Designing a nanobody against cold shock-like protein CspB

The target, cold shock-like protein CspB: MSNKMTGLVKWFNADKGFGFISPVDGSKDVFVHFSAIQNDNYRTLFEGQKVTFSIESGAKGPAAANVIITD

The starting nanobody, numbered sequentially along its chain: QVQLQESGGGLVQAGGSLRLSCAASGRTDSLYGMGWFRQAPGKEREFVAAVGLRYGSTYYADSVKGRFTISRDNAKNTVFLQMNSLKPEDTAVYYCAGFEAGRYLNRVSSPDYWGKGTQVTVSS

Folding the sequences together gives this model.
């Protein structure tokens, strides 16, 4: 069973390769690192992009995984 | 709809500076981003810089990093491109672009709105 969520990229620092996703269901913002992006050759998320993702435990708390840009 | 109006283009010597402005009007609350693309004679239009309008995330083409700075006004309806250390290869028509949600801000196919363009010419 998939734990897929939908969110919008809140902000992303392209130089450092990380940012936050705001889930559309209103739950807390989720940290995202560019290494979680599943789309080929994408190392940057753009402010306002729609994504699907799951949440996994990371070393610094919950983080987005399996991030797919959907629009 | 959104209308975009560029200003600030002109002729400048290599090493000089110019500042471009783009004012957005109409239903600007639908925009998540604004940016700049450029097109030199005989070349395809290419990404220059973009800024997110909600949180101010900035994005630059590698060819302009460190030389150009994109910014926005407090009302988030005008963006600026400060162009420093200009080179002859920066000569192009510069187009303002507007983006609704869910866009790749660095792709020429992504903008929902385009300005008419302003000429920048850098002489050696």
């Amino acid at each position: 069973m998939s734990n897929k969520m939908t969110g919008l990229v809140k902000w992303f620092n392209a130089d450092k390769g990380f940012g936050f996703i705001s889930p559309v269901d209103g739950s807390k913002d989720v940290f995202v690192h560019f290494s979680a992006i599943q789309n080929d050759n994408y190392r940057t998320l753009f402010e306002g992009q729609k994504v699907t993702f799951s949440i996994e435990s990371g070393a610094k708390g919950p983080a987005a995984a399996n991030v797919i840009i959907t629009d | 709809q959104v209308q975009l109006q560029e200003s600030g283009g002109g002729l400048v010597q290599a090493g000089g500076s110019l500042r471009l402005s783009c004012a957005a009007s109409g239903r600007t609350d639908s925009l998540y981003g604004m940016g700049w693309f450029r097109q030199a004679p005989g070349k395809e239009r290419e990404f220059v810089a973009a800024v997110g309008l909600r949180y101010g995330s900035t994005y630059y083409a590698d060819s302009v990093k460190g030389r150009f700075t994109i910014s926005r006004d407090n009302a988030k309806n005008t963006v600026f491109l400060q162009m420093n250390s200009l080179k002859p290869e920066d000569t192009a028509v510069y187009y303002c672009a507007g983006f609704e949600a869910g866009r790749y801000l660095n792709r020429v196919s992504s903008p929902d709105y385009w300005g008419k363009g302003t000429q920048v010419t850098v002489s050696s």

Every structure and binding effect here is a computer prediction, and none has been measured.

Q: Is Ala101 to Leu, in the binder's CDR3 loop, bad news for predicted binding?

A: Yes, predicted binding suffers. Ala101 only grazes the target's Gly48, and with leucine the complex cannot be modelled reliably. The larger side chain may not fit the loop in this design. The starting sequence remains the reference, the best design so far.

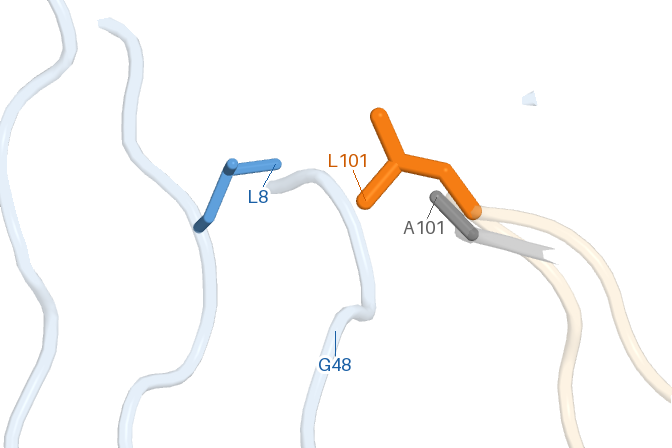
Ala101 to Leu beside target Leu8 and Gly48, with the old side chain gray, the new one orange and the target blue. Throughout, dashed lines are the polar contacts of just the one model drawn; some don't hold up in repeat predictions, and the text doesn't count them.

Q: Do Leu31 to Asn in CDR1 and Ala101 to Leu together give a predicted gain of affinity?

A: No, predicted affinity falls sharply. Leu31 has no lasting contact with the target, and the variant again lacks a dependable binding position. Adding the polar asparagine deepens the loss seen with Leu101 alone, for reasons the contacts don't reveal. Both swaps are dropped.

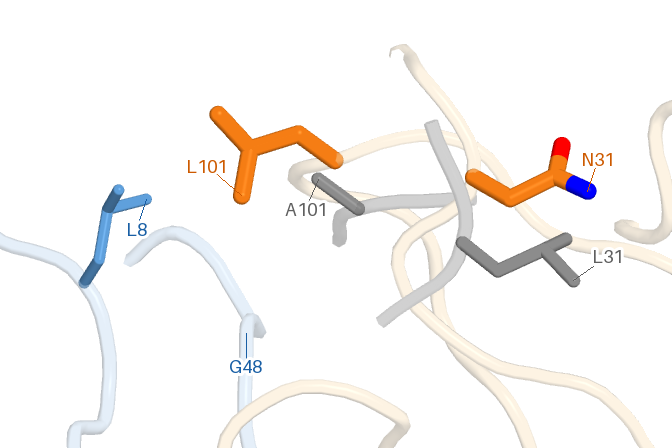
Ala101 to Leu and Leu31 to Asn, with target Leu8 and Gly48.

Q: Hypothetically, would Pro111 to Ala, in CDR3, make this binder worse or better?

A: Better, by prediction. Neither residue holds a contact with the target, so the effect is presumably indirect. Proline's ring restricts the backbone, and alanine may let the loop settle more comfortably. This design becomes the reference.

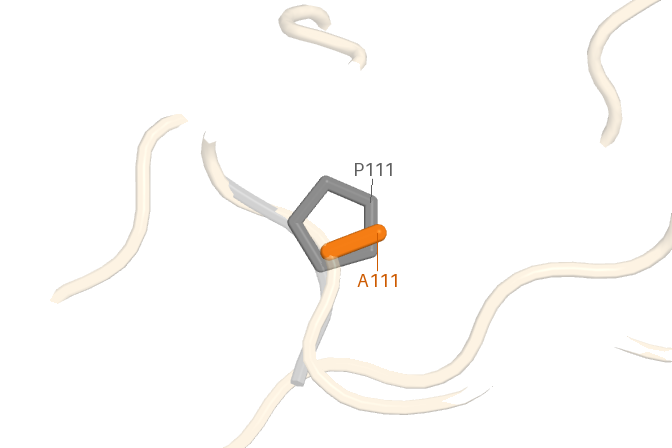
Pro111 to Ala, with no target residue near enough to draw.

Q: Is it bad news to swap Ser57 to Lys and Tyr59 to Asn, both in CDR2?

A: Yes, modelled binding suffers badly. Ser57 nestles against the target's Glu47 and hydrogen-bonds to it and to the backbone of Phe12. Tyr59 lies against target Ala14, Thr44 and Phe46, and hydrogen-bonds to the backbone of Leu45 and Glu47.

The variant has no trustworthy placement. Lysine complements glutamate in charge but may be too long for serine's spot, while asparagine lacks tyrosine's reach and broad ring. Either could be responsible, and neither is kept.

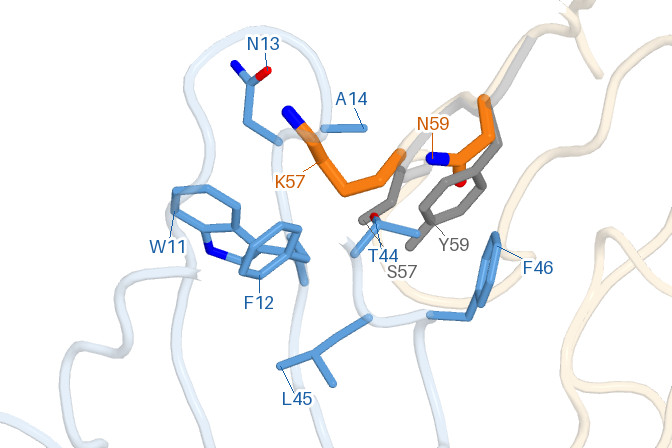
Tyr59 to Asn and Ser57 to Lys, among target residues including Phe12, Ala14, Thr44, Leu45 and Phe46.

Q: Is Ala101 to Arg a gain-of-affinity substitution?

A: No, it reduces computed affinity. Where alanine brushes the target's Gly48, arginine also reaches Leu8, Lys50 and Asp71, but touches them all only lightly and forms no salt bridge. It may be bringing a charge close to Lys50 without earning a firm contact in return. The reference stands.

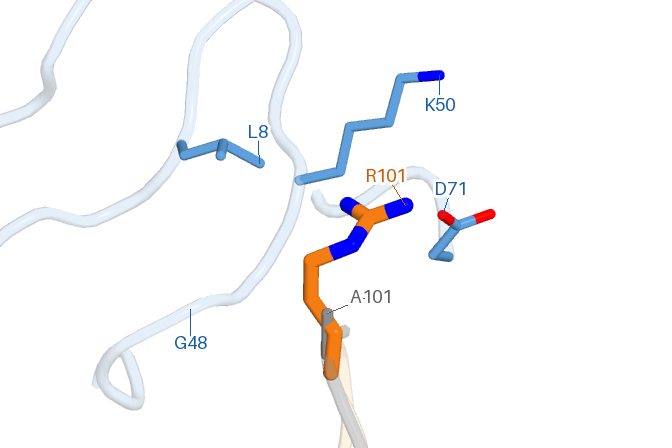
Ala101 to Arg, with target Leu8, Gly48, Lys50 and Asp71.

Q: Would Tyr55 to Arg in CDR2, together with Gly102 to Arg in CDR3, make binding worse or better?

A: Far worse, the prediction says. Tyr55 rests on the target's Lys10 and Glu47, and its backbone hydrogen-bonds to Glu47. Gly102 forms a backbone-to-backbone hydrogen bond with target Gly48.

The variant finds no convincing fit. Arg55 would put a positive charge near Lys10, and Arg102 would add bulk where the chains meet closely, but this step cannot separate those effects. Both are discarded.

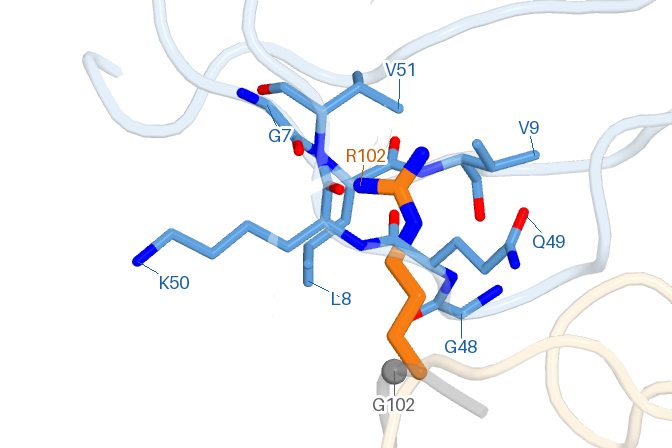
Gly102 to Arg, with the variant laid onto the earlier design's pose near target residues including Leu8, Gly48, Gln49 and Lys50.

Q: Real talk, is Thr58 to Val, in CDR2, bad news for binding?

A: No, the prediction is neutral news. Threonine and the similarly shaped valine both just skim the target's Ala14. Although it lies between two closely engaged residues, this position seems to have little use for its hydroxyl. The reference keeps threonine.

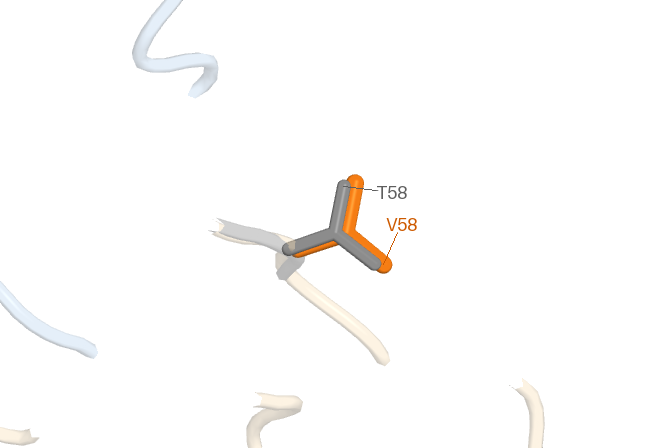
Thr58 to Val, with no target residue close enough to be shown.

Q: Do Ser57 to Asn and, in CDR3, Tyr104 to Phe add up to a gain of affinity?

A: No, expected affinity drops steeply. In the reference, Ser57 bonds to the target's Phe12 and Glu47, while Tyr104 leans on target Tyr42, Phe46 and Ile69. The variant's position is too uncertain to read contacts from.

Phenylalanine keeps the ring and loses only the hydroxyl, so a plausible suspect is asparagine crowding serine's niche. That remains an inference from a paired change, and neither swap is carried forward.

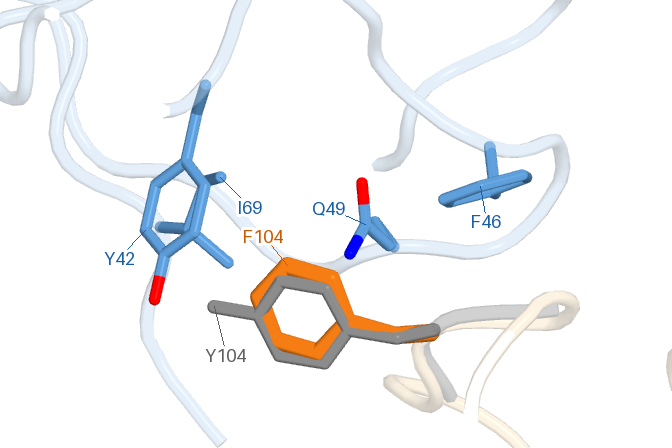
Tyr104 to Phe, with target Tyr42, Phe46, Gln49 and Ile69.

Q: Hypothetically, would Tyr32 to Phe in CDR1, with Tyr104 to Arg, leave the binder worse or better?

A: Neither, as predicted binding is about the same. Tyr32 grazes the target's Gly48, and phenylalanine adds only a faint touch on Leu8. Arg104 still lies against target Tyr42 and Phe46, as its long, flat-tipped side chain can do with aromatic rings. It loses Ile69 but gains a hydrogen bond to Tyr42.

Elsewhere, the binder's Arg107 loses its own hydrogen bond to Tyr42, and the binder's Tyr55 picks up contact with target Trp11. Gains and losses appear to cancel, and the reference is unchanged.

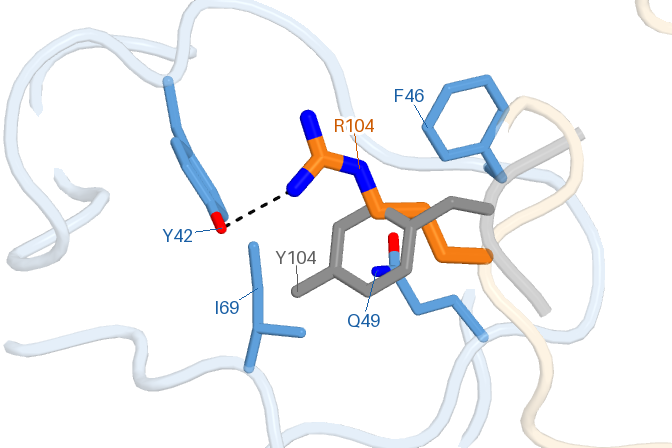
Tyr104 to Arg, with target Tyr42, Phe46, Gln49 and Ile69.

Q: Is Glu100 to Arg, in CDR3, bad news for binding?

A: No, computed binding hardly moves. Neither side chain keeps in touch with the target, which probably explains why even a charge reversal matters so little. Glu100 stays.

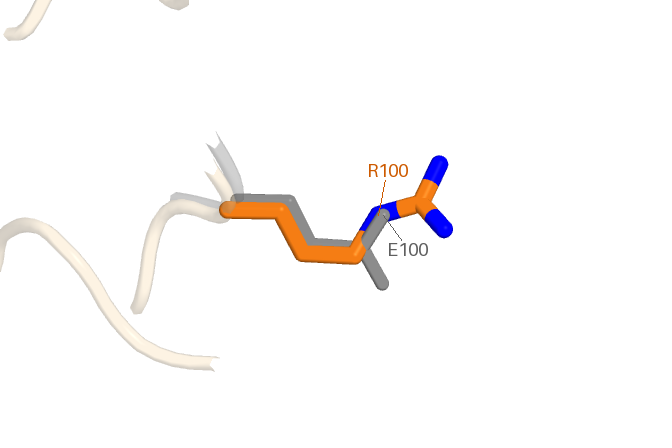
Glu100 to Arg, with no target residue within drawing range.

Q: Is Tyr55 to Gln with Tyr59 to Phe a gain-of-affinity combination?

A: No, it greatly reduces predicted affinity, and no reliable arrangement of the complex emerges. Glutamine removes the ring that covers the target's Lys10 and Glu47. Phenylalanine keeps a ring for target Ala14, Thr44 and Phe46, but lacks the hydroxyl that bonds to the backbone of Leu45 and Glu47. Either loss could loosen CDR2, and both tyrosines are retained.

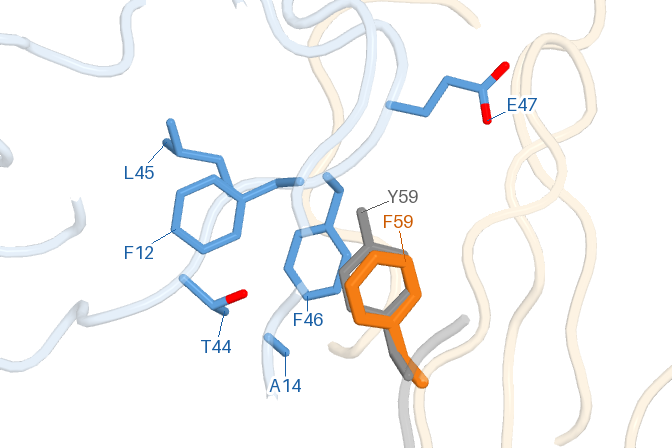
Tyr59 to Phe, with target Phe12, Ala14, Thr44, Leu45, Phe46 and Glu47.

Q: Would Leu53 to Pro, in CDR2, make the binder worse or better?

A: Much worse, as modelled. Leu53 makes only glancing contact with the target's Glu47, yet the proline variant cannot be placed with confidence. The binder's next residues, Arg54 through Ser57, all hydrogen-bond to Glu47 through their backbone. Proline restricts backbone angles and may bend that stretch out of shape. Leucine stays.

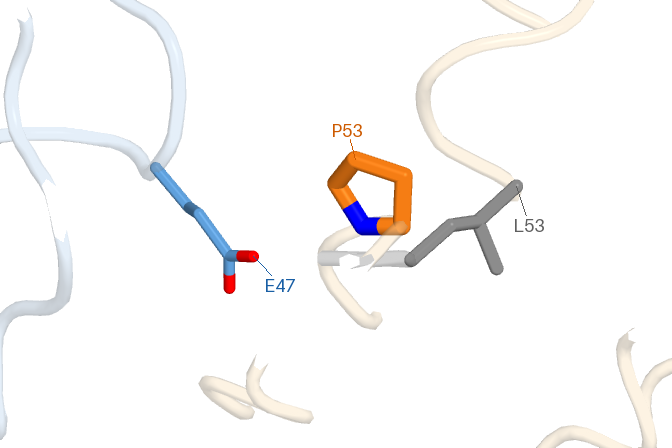
Leu53 to Pro, next to target Glu47.

Q: On the present reference, are Leu31 to Asn and Ala101 to Leu bad news for binding?

A: No, good news: predicted binding rises. Asn31, like the leucine it replaces, forms no lasting target contact. Leu101 turns alanine's light touch on Gly48 into real packing against target Leu8 and Gly48, a natural match for a nonpolar side chain. That suggests a source for the gain, though neither swap is tested alone on this reference.

The same pair does far worse on the starting sequence, and the only difference now is Ala111. Perhaps a loop freed of proline can seat the leucine. Both swaps join Ala111 in the new reference.

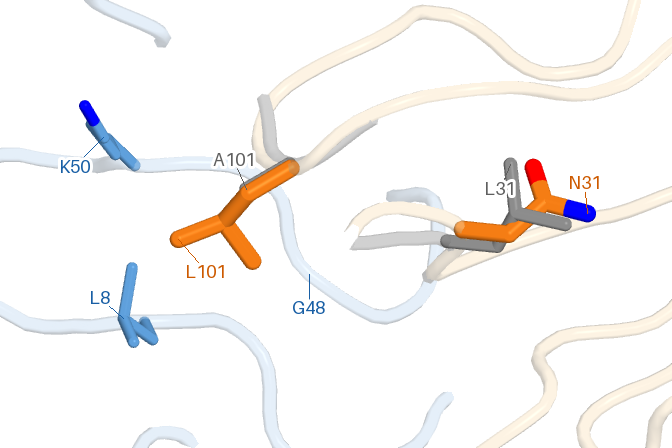
Ala101 to Leu and Leu31 to Asn, with target Leu8, Gly48 and Lys50.

Q: Is Tyr104 to His a gain-of-affinity substitution?

A: No, predicted affinity goes down. In this reference Tyr104 sits against the target's Phe46 and Ile69. Histidine keeps both, adds Tyr42 and hydrogen-bonds to Gln49, so the contacts don't explain the loss. Touching more residues need not mean a better design, and tyrosine stays.

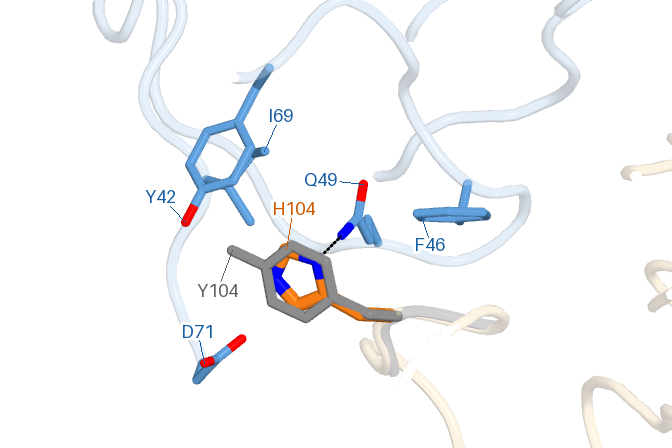
Tyr104 to His, with target Tyr42, Phe46, Gln49, Ile69 and Asp71.

Q: Hypothetically, would Gly102 to Thr make binding worse or better?

A: Far worse, by computation. Glycine's backbone bonds to that of the target's Gly48, and with threonine no dependable complex is found. A side chain that branches so near the backbone may prevent this close approach. The swap is dropped.

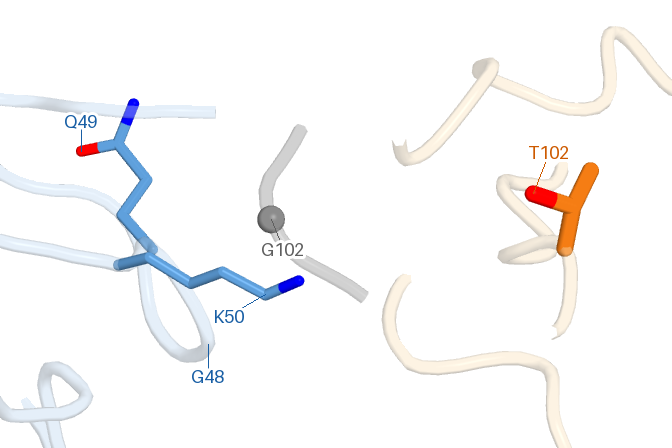
Gly102 to Thr, with the variant laid onto the earlier design's pose beside target Gly48, Gln49 and Lys50.

Q: Is Gly102 to Leu bad news for binding?

A: Yes, predicted binding suffers severely, and the placement is again uncertain. Charged arginine, in a paired swap, polar threonine and nonpolar leucine all fare badly here. The likely common cause is that the bond to target Gly48 leaves little room for a side chain, or needs a backbone shape that glycine adopts most easily. Gly102 stays.

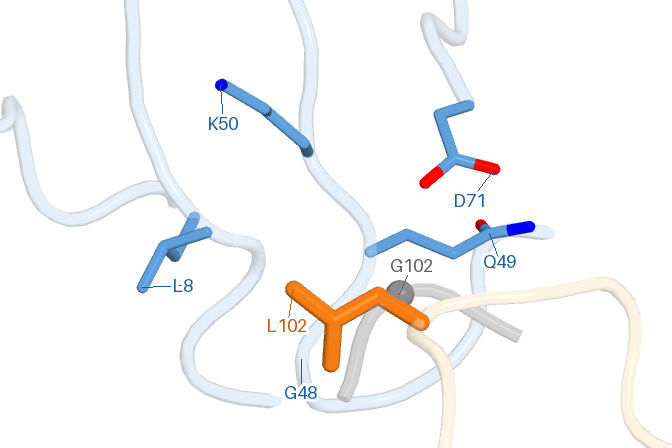
Gly102 to Leu, with target Leu8, Gly48, Gln49, Lys50 and Asp71.

The best design overall carries Leu31 to Asn, Ala101 to Leu and Pro111 to Ala. It is predicted to bind far better than the start, with moderate confidence in the modelled interface.

Its sequence: QVQLQESGGGLVQAGGSLRLSCAASGRTDSNYGMGWFRQAPGKEREFVAAVGLRYGSTYYADSVKGRFTISRDNAKNTVFLQMNSLKPEDTAVYYCAGFELGRYLNRVSSADYWGKGTQVTVSS

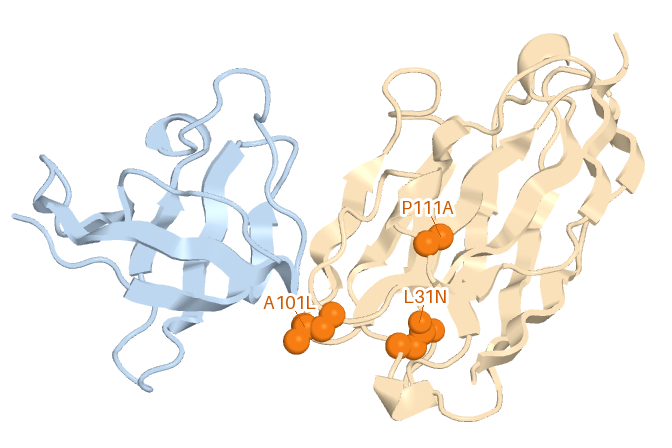
The whole final complex, with the target pale blue, the binder pale orange and the side chains that differ from the start as orange spheres.

So what does CspB want from a binder? The predictions favor a CDR2 whose backbone, from Arg54 to Ser57, bonds to the target's Glu47. They favor a small hydroxyl side chain at binder position 57 and tyrosines at 55 and 59, though these are only ever changed in paired swaps. The framework's Lys65, never varied, adds a salt bridge to target Asp15.

In CDR3, they favor glycine at 102 against target Gly48, and nonpolar leucine at 101 against target Leu8 when accompanied by Asn31 and Ala111. The binder's Tyr104, Leu105 and Asn106 gather around target Phe46, while its Arg107 bonds to target Tyr42. Position 104 accepts arginine alongside Phe32, without a gain, and the swaps at 58 and 100 make little difference.

The predictions argue against proline at 53, arginine at 101, histidine at 104, giving position 102 a side chain, and assuming that a swap behaves the same way on every reference.